# Nanobody design against a YafQ family toxin

The target is a bacterial YafQ family toxin from a type II toxin-antitoxin system.

Target sequence: MKSIRRSTQFKKDYKRIKKSCKNIAELRQVINKLANDEELEPKYRDHALVGNYSGCRECHIEPDWLLIYKNSITELALIRTGSHSELF

Starting nanobody, numbered sequentially along the chain: QVQLQESGGGLVQAGGSLRLSCAASGRTSIIADMGWFRKAPGKEREFVAAIDWDDGDTYYADSVKGRFAFSRDNAKNTVYLQMNSLKPEDTAVYYCVAAFLDDPESHDSSAYNYWGQGTQVTVSS

Computed backbone of the complex, before any changes:
Amino acid sequence: MKSIRRSTQFKKDYKRIKKSCKNIAELRQVINKLANDEELEPKYRDHALVGNYSGCRECHIEPDWLLIYKNSITELALIRTGSHSELF
Amino acid sequence: QVQLQESGGGLVQAGGSLRLSCAASGRTSIIADMGWFRKAPGKEREFVAAIDWDDGDTYYADSVKGRFAFSRDNAKNTVYLQMNSLKPEDTAVYYCVAAFLDDPESHDSSAYNYWGQGTQVTVSS
């Protein structure tokens, strides 16, 4: 499993998510897969982002619960998480 | 990788006290949560205590509240579990644990990615 880095904004986003009865186990499972360079199942709709998040990828933990990340050879960087309206 | 090394276990009389230590090394910047689980013979692993690495909030199993105190050495990647008013029921192997996502209220051992080797605590009556 490669190194995982949490951005300052991700830490704030995550605290908000914890308070909202979200399935944290699902988020953890997705992050574990990404950190091991495993392909995500199609339901997570993993794809590259453009514009303000150029260089990042996005996947959907739930339909309106996003994880924005950068995955390099040595590191998985967790950038943001939350609803589309919160992150865009 | 994160490595965890426990110390401070041993034999103590009921009503006594013991202080466990856990030192984290390696890529410790990924740690969001550190905690303790224990395993007694014939029982499942049981959540004991955890600390949120970022805000310092501590969490305890109901069975140890008021008796155990979790603390962190800000100068080092070391946490402590002060165990007071020990009972024979506290006899177990105590494991230091760490996670990259803090979820200490779940009490779920699968939430913890890194585990120490364990230290034996034996409380005699």

All structures and binding effects described here come from modelling and are not laboratory observations.

## Trial 1: A32W

What happens when Ala32 in the binder's CDR1 becomes tryptophan? The change is predicted to destabilize the complex relative to the starting design, which remains the reference. Ala32 only grazes the target's Arg6, and with tryptophan no reliable binding pose emerges. The large ring may not fit there.

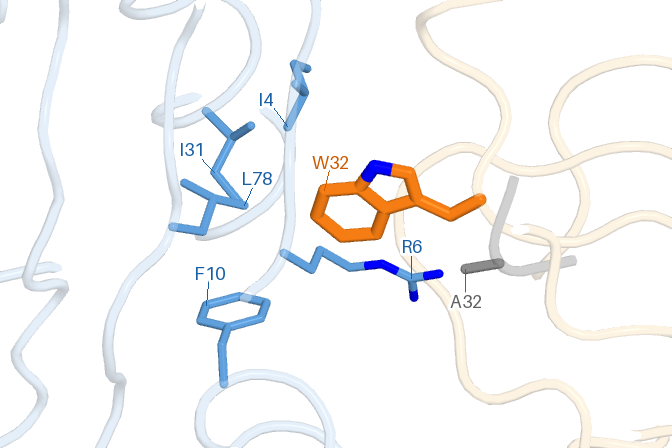
A32W near target Ile4, Arg6 and Phe10, with the old side chain in gray, the new one in orange and target residues in blue. Only one of the repeated predictions is pictured each time, with dashes for its possible hydrogen bonds; some don't hold up in repeat predictions, and the text doesn't count them.

## Trial 2: L101Y

How does tyrosine compare with Leu101 in CDR3? It is predicted to destabilize the complex. Leucine nestles among the target's helical residues Phe10, Tyr14, Leu27, Arg28 and Ile31, whereas the variant has no dependable pose. A rigid ring with a polar tip probably suits this largely hydrophobic pocket poorly.

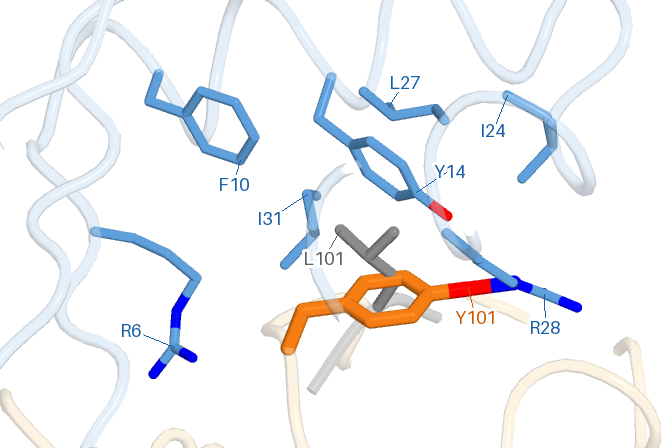
L101Y among target Phe10, Tyr14, Leu27, Arg28 and Ile31.

## Trial 3: S29R

What does arginine do in place of Ser29 in CDR1? Predicted stability is about the same, so the reference stands. Both residues merely brush the target's Arg6, which suggests that this side chain contributes little to the interface.

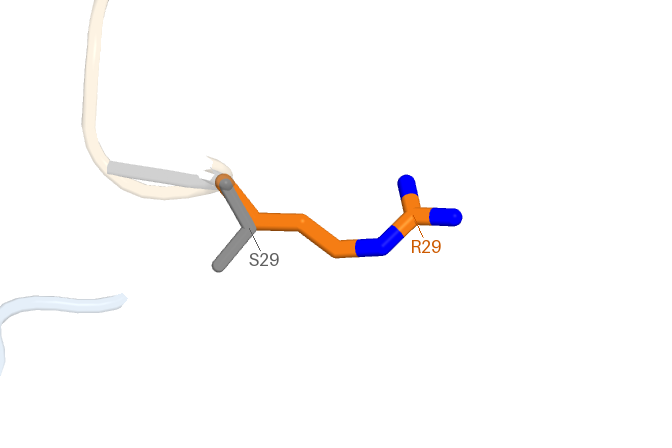
S29R, with no target residue close enough to be drawn.

## Trial 4: I30S

What follows from exchanging Ile30 in CDR1 for serine? The change is predicted to stabilize the complex greatly, and this design becomes the reference. Isoleucine makes only glancing contact with the target's Ser3, Ile4 and Arg6, while serine hydrogen bonds to the backbone of Ile4, in a strand. Binder Phe100 also gains packing against target Arg28, and binder Tyr114 against target Met1. A small polar residue seems to let the surfaces settle together.

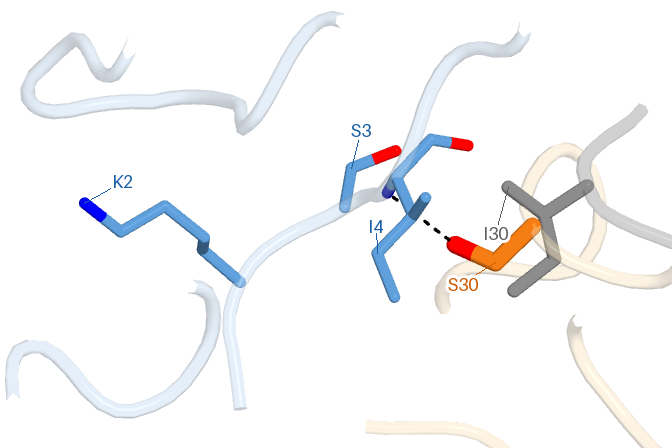
I30S beside target Lys2, Ser3 and Ile4.

## Trial 5: R27A + D54Q

How does the binder fare with alanine for Arg27 in CDR1 and glutamine for Asp54 in CDR2? Together they are predicted to destabilize the complex severely. In the reference, Arg27 rests against the target's Ser3, and Asp54 forms salt bridges with its Arg6 and Lys11. The variant cannot be placed with confidence. Neutral glutamine cannot form those bridges, a plausible cause, though the two changes are not separated.

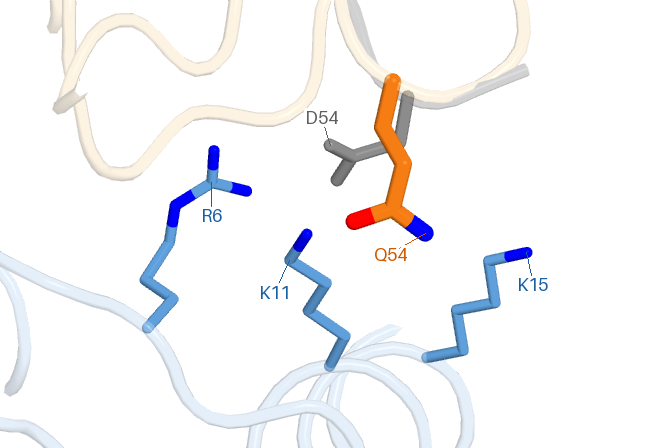
D54Q laid onto the earlier design's pose, near target Arg6, Lys11 and Lys15.

## Trial 6: A99S + D102T

What comes of serine at 99 and threonine at 102, both in CDR3? The pair is predicted to stabilize the complex, and both changes enter the reference. Ala99 has no steady target contact, while Ser99 lightly touches the target's Arg28. Thr102 keeps aspartate's packing and backbone hydrogen bond with target Tyr14 but gives up its salt bridge to Lys18.

Elsewhere, binder Asp55 gains a salt bridge to target Lys15, Leu101 a backbone hydrogen bond to target Arg28, and Gln1 packing on target Met1. Binder Asp103 loses its bridge to Arg28. The benefit may lie in this rearrangement, and neither change can be credited alone.

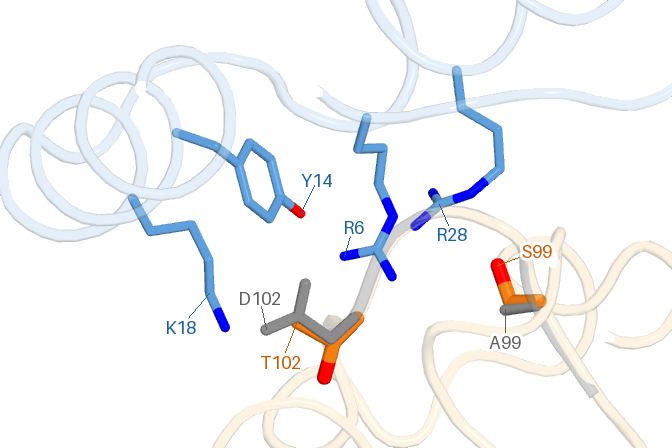
A99S + D102T with target Arg6, Tyr14, Lys18 and Arg28.

## Trial 7: E105V

What is the effect of valine in place of Glu105 in CDR3? A large destabilization of the complex is predicted. Glutamate only skims the target's Lys18, and valine makes no lasting contact. Binder Asp52 gains a salt bridge to Lys18 and Asp103 packs on target Ile24, while Gln1 leaves target Met1. These shifts do not explain so large a loss; glutamate may support the loop's shape or complement the target's positive charge.

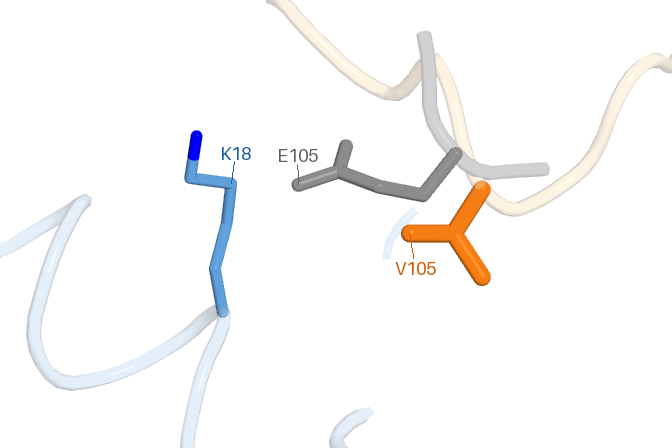
E105V near target Lys18.

## Trial 8: F100Q + T102W

What if CDR3 takes glutamine at 100 and tryptophan at 102? This combination is predicted to destabilize the complex sharply. In the reference, Phe100 lies against the target's Met1, Ile4, Arg28, Ile31 and Asn32, and Thr102 engages its Tyr14. No trustworthy pose remains. Loss of the aromatic ring at 100, crowding at 102, or both could be responsible.

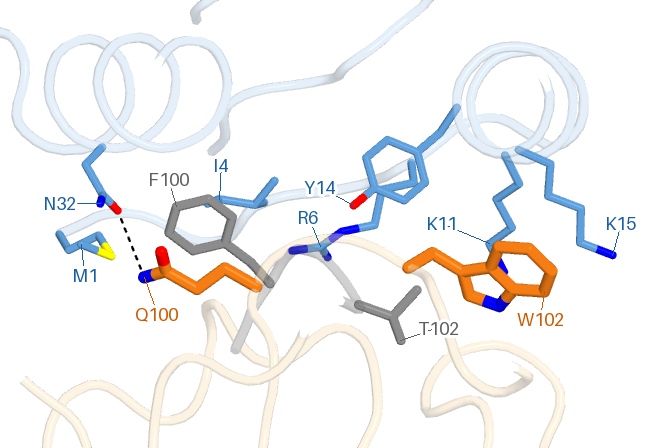
F100Q + T102W with target Met1, Ile4, Tyr14 and Asn32.

## Trial 9: S30E

How does glutamate compare with Ser30 in CDR1? It is predicted to destabilize the complex. Glu30 keeps the hydrogen bond to the target's Ile4 backbone and adds packing on Ser3 and Ile4. Binder Asp52 gains a salt bridge to target Lys18, and Asp103 gains one to Arg28 along with packing on Ile24. However, binder Gln1 and Phe100 both lose target Met1, and Asp55 loses Lys15. The longer side chain may nudge the binder into a less favorable position.

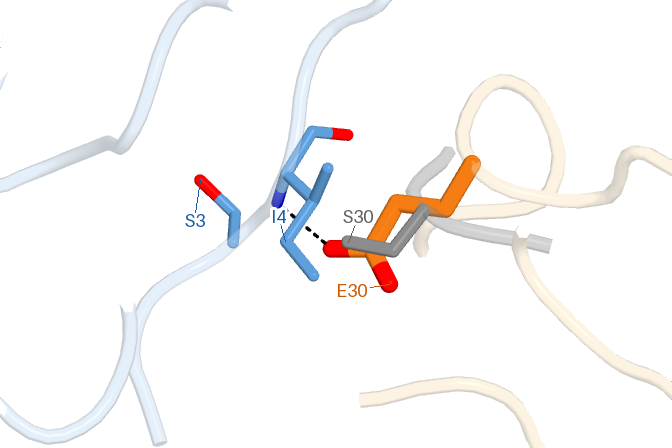
S30E beside target Ser3 and Ile4.

## Trial 10: F100M

What happens when Phe100 in CDR3 becomes methionine? The complex is predicted to be strongly destabilized. Phenylalanine spans the target's Met1, Ile4, Arg28, Ile31 and Asn32, but methionine yields no convincing pose. Since methionine is also hydrophobic, the broad, rigid ring is probably what matters, a reading consistent with trial 8.

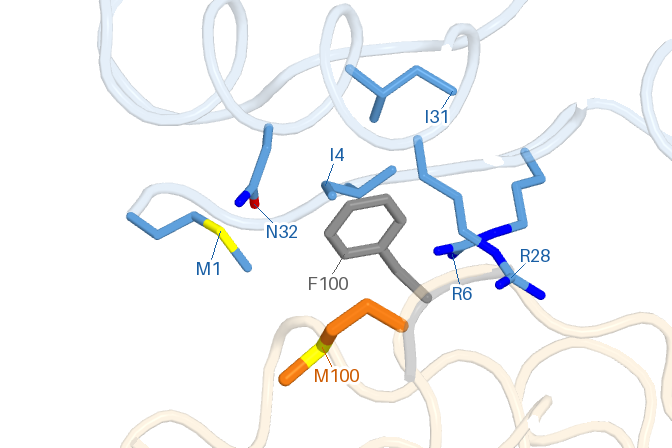
F100M among target Met1, Ile4, Arg28, Ile31 and Asn32.

## Trial 11: D54L

What does leucine do in place of Asp54 in CDR2? This change is predicted to destabilize the complex. Leucine still packs on the target's Lys11 but cannot keep the salt bridge to Arg6. Binder Ser29, Ser30 and Phe100 gain backbone hydrogen bonds to Arg6, while Leu101 and Ala111 lose theirs to target Arg28 and Gln1 leaves target Met1. As trial 5 also suggests, this basic patch appears to prefer a negative partner.

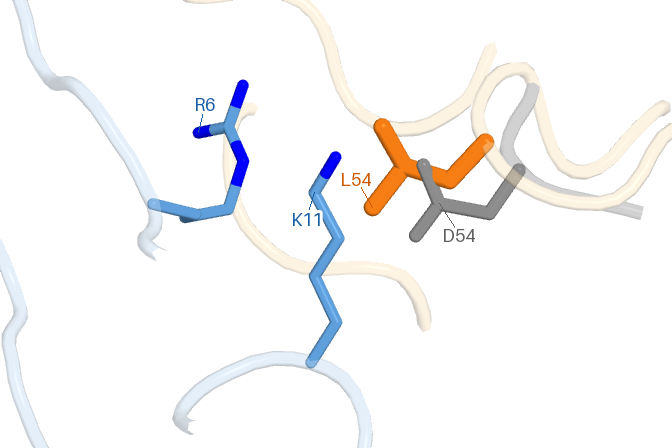
D54L near target Arg6 and Lys11.

## Trial 12: L101R

How does arginine fare at position 101 in CDR3? It is predicted to destabilize the complex greatly. Leucine occupies the target pocket between Phe10, Tyr14, Leu27, Arg28 and Ile31, with a backbone hydrogen bond to Arg28. With arginine, the binding pose becomes uncertain. Burying a long, positive side chain among hydrophobic residues and beside another arginine is likely to be costly.

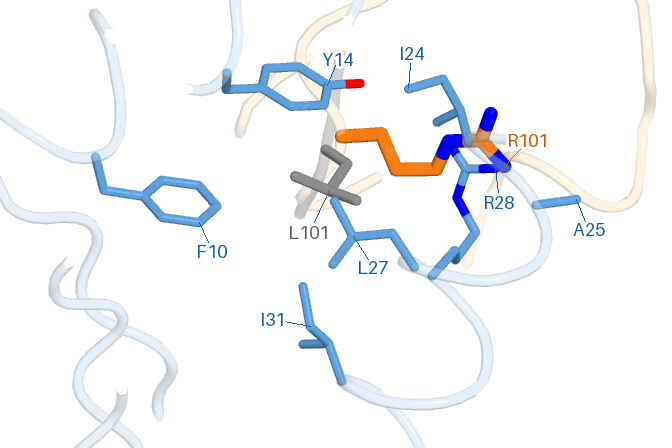
L101R laid onto the earlier design's pose, among target Phe10, Tyr14, Leu27, Arg28 and Ile31.

## Trial 13: L101A + A111G

What follows when CDR3 takes alanine at 101 and glycine at 111? The prediction is a much less stable complex. Leu101 fills its pocket in the reference, and both it and Ala111 make backbone hydrogen bonds to the target's Arg28. The variant has no well-defined pose. Alanine could leave a cavity and glycine could loosen the loop, but their effects cannot be told apart.

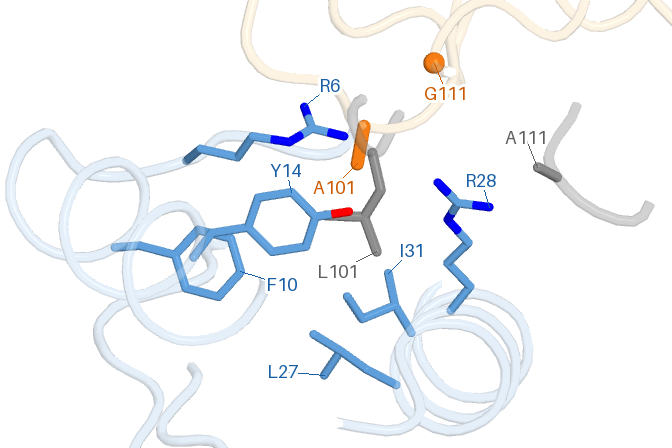
L101A + A111G with target Phe10, Tyr14, Leu27, Arg28 and Ile31.

## Trial 14: R27S

What is the effect of serine in place of Arg27 in CDR1? It is predicted to stabilize the complex and is carried into the reference. Both residues pack on the target's Ser3, so the contacts do not explain the gain. Removing a positive charge near a basic target may help. If so, the loss in trial 5 more likely comes from D54Q, although alanine at 27 is not tested alone.

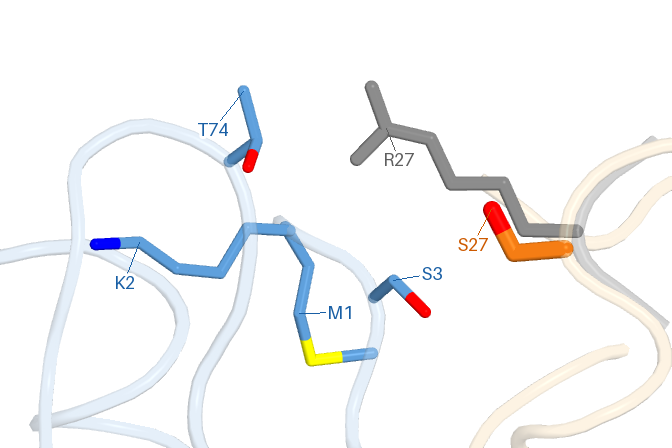
R27S near target Met1, Lys2 and Ser3.

## Trial 15: S30L + A32L

What happens with leucine at both 30 and 32 in CDR1? The pair is predicted to destabilize the complex heavily. In the reference, Ser30 hydrogen bonds to the target's Ile4 backbone and Ala32 just reaches its Arg6. The variant finds no reliable pose. Added bulk at either site could crowd the target's strand, in keeping with earlier trials at both positions.

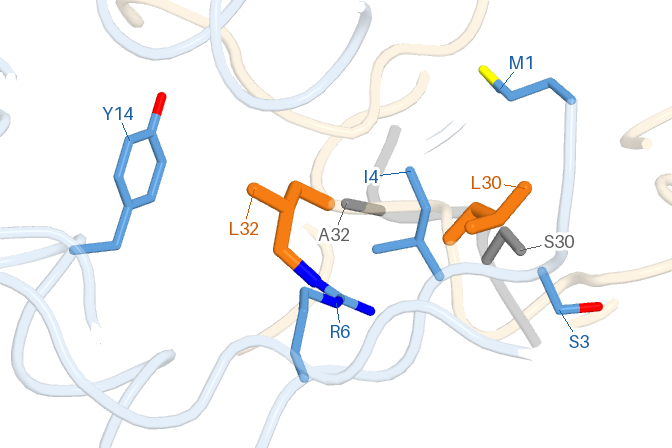
S30L + A32L near target Ser3, Ile4 and Arg6.

## Trial 16: Y114W

How does tryptophan compare with Tyr114 in CDR3? The change is predicted to stabilize the complex, giving a new reference. Both rings pack against the target's Met1. With no new partner involved, the gain may come from the larger ring covering methionine's hydrophobic side chain more fully.

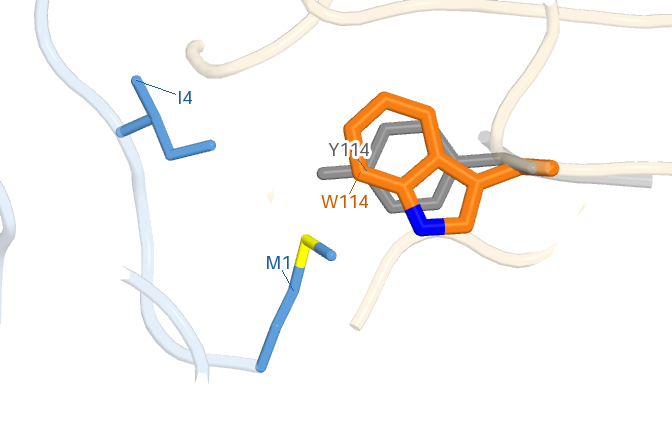
Y114W near target Met1 and Ile4.

## Trial 17: S30N

What does asparagine do in place of Ser30 in CDR1? Strong destabilization of the complex is predicted. Asn30 keeps serine's packing and hydrogen bond with the target's Ile4, adding a hydrogen bond to the Lys2 backbone and packing on Ser3. Meanwhile, binder Ser27 loses target Ser3, and Thr102 loses a backbone hydrogen bond to target Lys18. As with glutamate, a larger residue seems to gain local contacts at the expense of the overall fit.

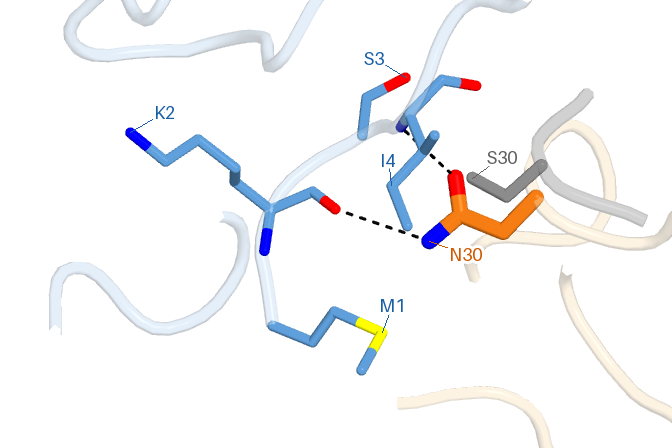
S30N beside target Met1, Lys2, Ser3 and Ile4.

## Trial 18: L101W

What if Leu101 in CDR3 becomes tryptophan? This is predicted to destabilize the complex severely, so the reference is kept. Leucine packs among the target's Phe10, Tyr14, Leu27, Arg28 and Ile31, while tryptophan gives no credible pose. Taken with the other variants here, this suggests a pocket that selects for size and shape as well as hydrophobicity.

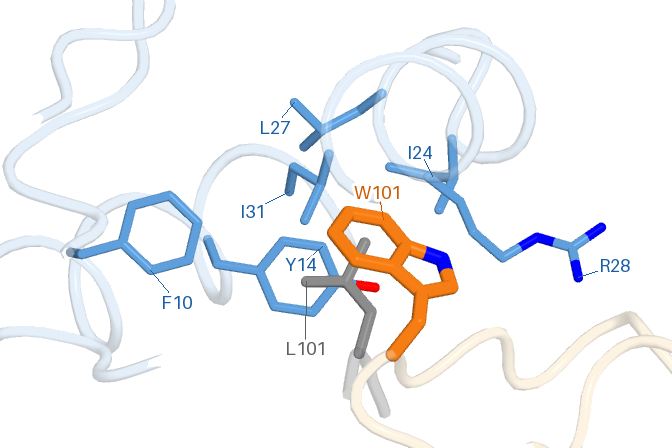
L101W among target Phe10, Tyr14, Leu27, Arg28 and Ile31.

## The final design

The best design comes from trial 16 and carries R27S + I30S + A99S + D102T + Y114W. Its interface is confidently modelled, and its complex is predicted to be far more stable than the starting one.

Final nanobody: QVQLQESGGGLVQAGGSLRLSCAASGSTSSIADMGWFRKAPGKEREFVAAIDWDDGDTYYADSVKGRFAFSRDNAKNTVYLQMNSLKPEDTAVYYCVASFLTDPESHDSSAYNWWGQGTQVTVSS

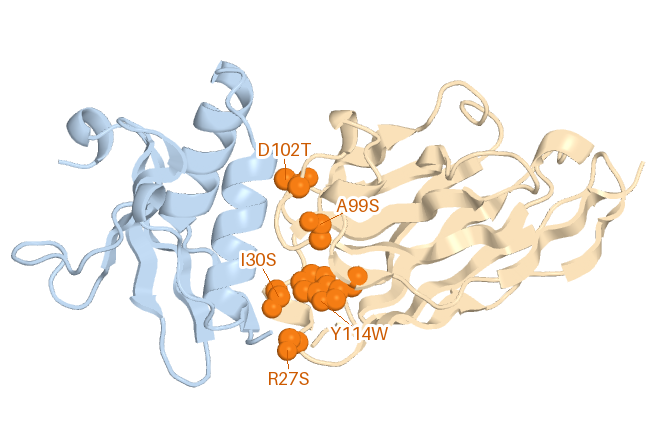
The final complex, with the target in pale blue, the binder in pale orange and side chains that differ from the start as orange spheres.

## What this target wants from a binder

The predictions favor a hydrophobic core supplied by CDR3: leucine at 101 in the pocket around target Phe10, Tyr14, Leu27 and Ile31, and phenylalanine at 100 across target Met1, Ile4 and Ile31. Tryptophan at 114 is preferred to tyrosine against Met1. Ser99 and Thr102 are favored as a pair, with Thr102 making backbone hydrogen bonds to target Tyr14 and Lys18.

Along the target's N-terminal strand, the predictions favor small CDR1 residues: serine at 27, alanine at 32 and especially serine at 30, which hydrogen bonds to the Ile4 backbone. In CDR2, Asp54 pairs with target Arg6 and Lys11, and Asp55 with Lys15.

The modelled outcomes argue against extra bulk at 30 or 32, aromatic or positively charged residues at 101, losing the ring at 100, and replacing the acids at 54 or 105 with hydrophobic residues. Extra contacts at one position are no guarantee of a better predicted complex.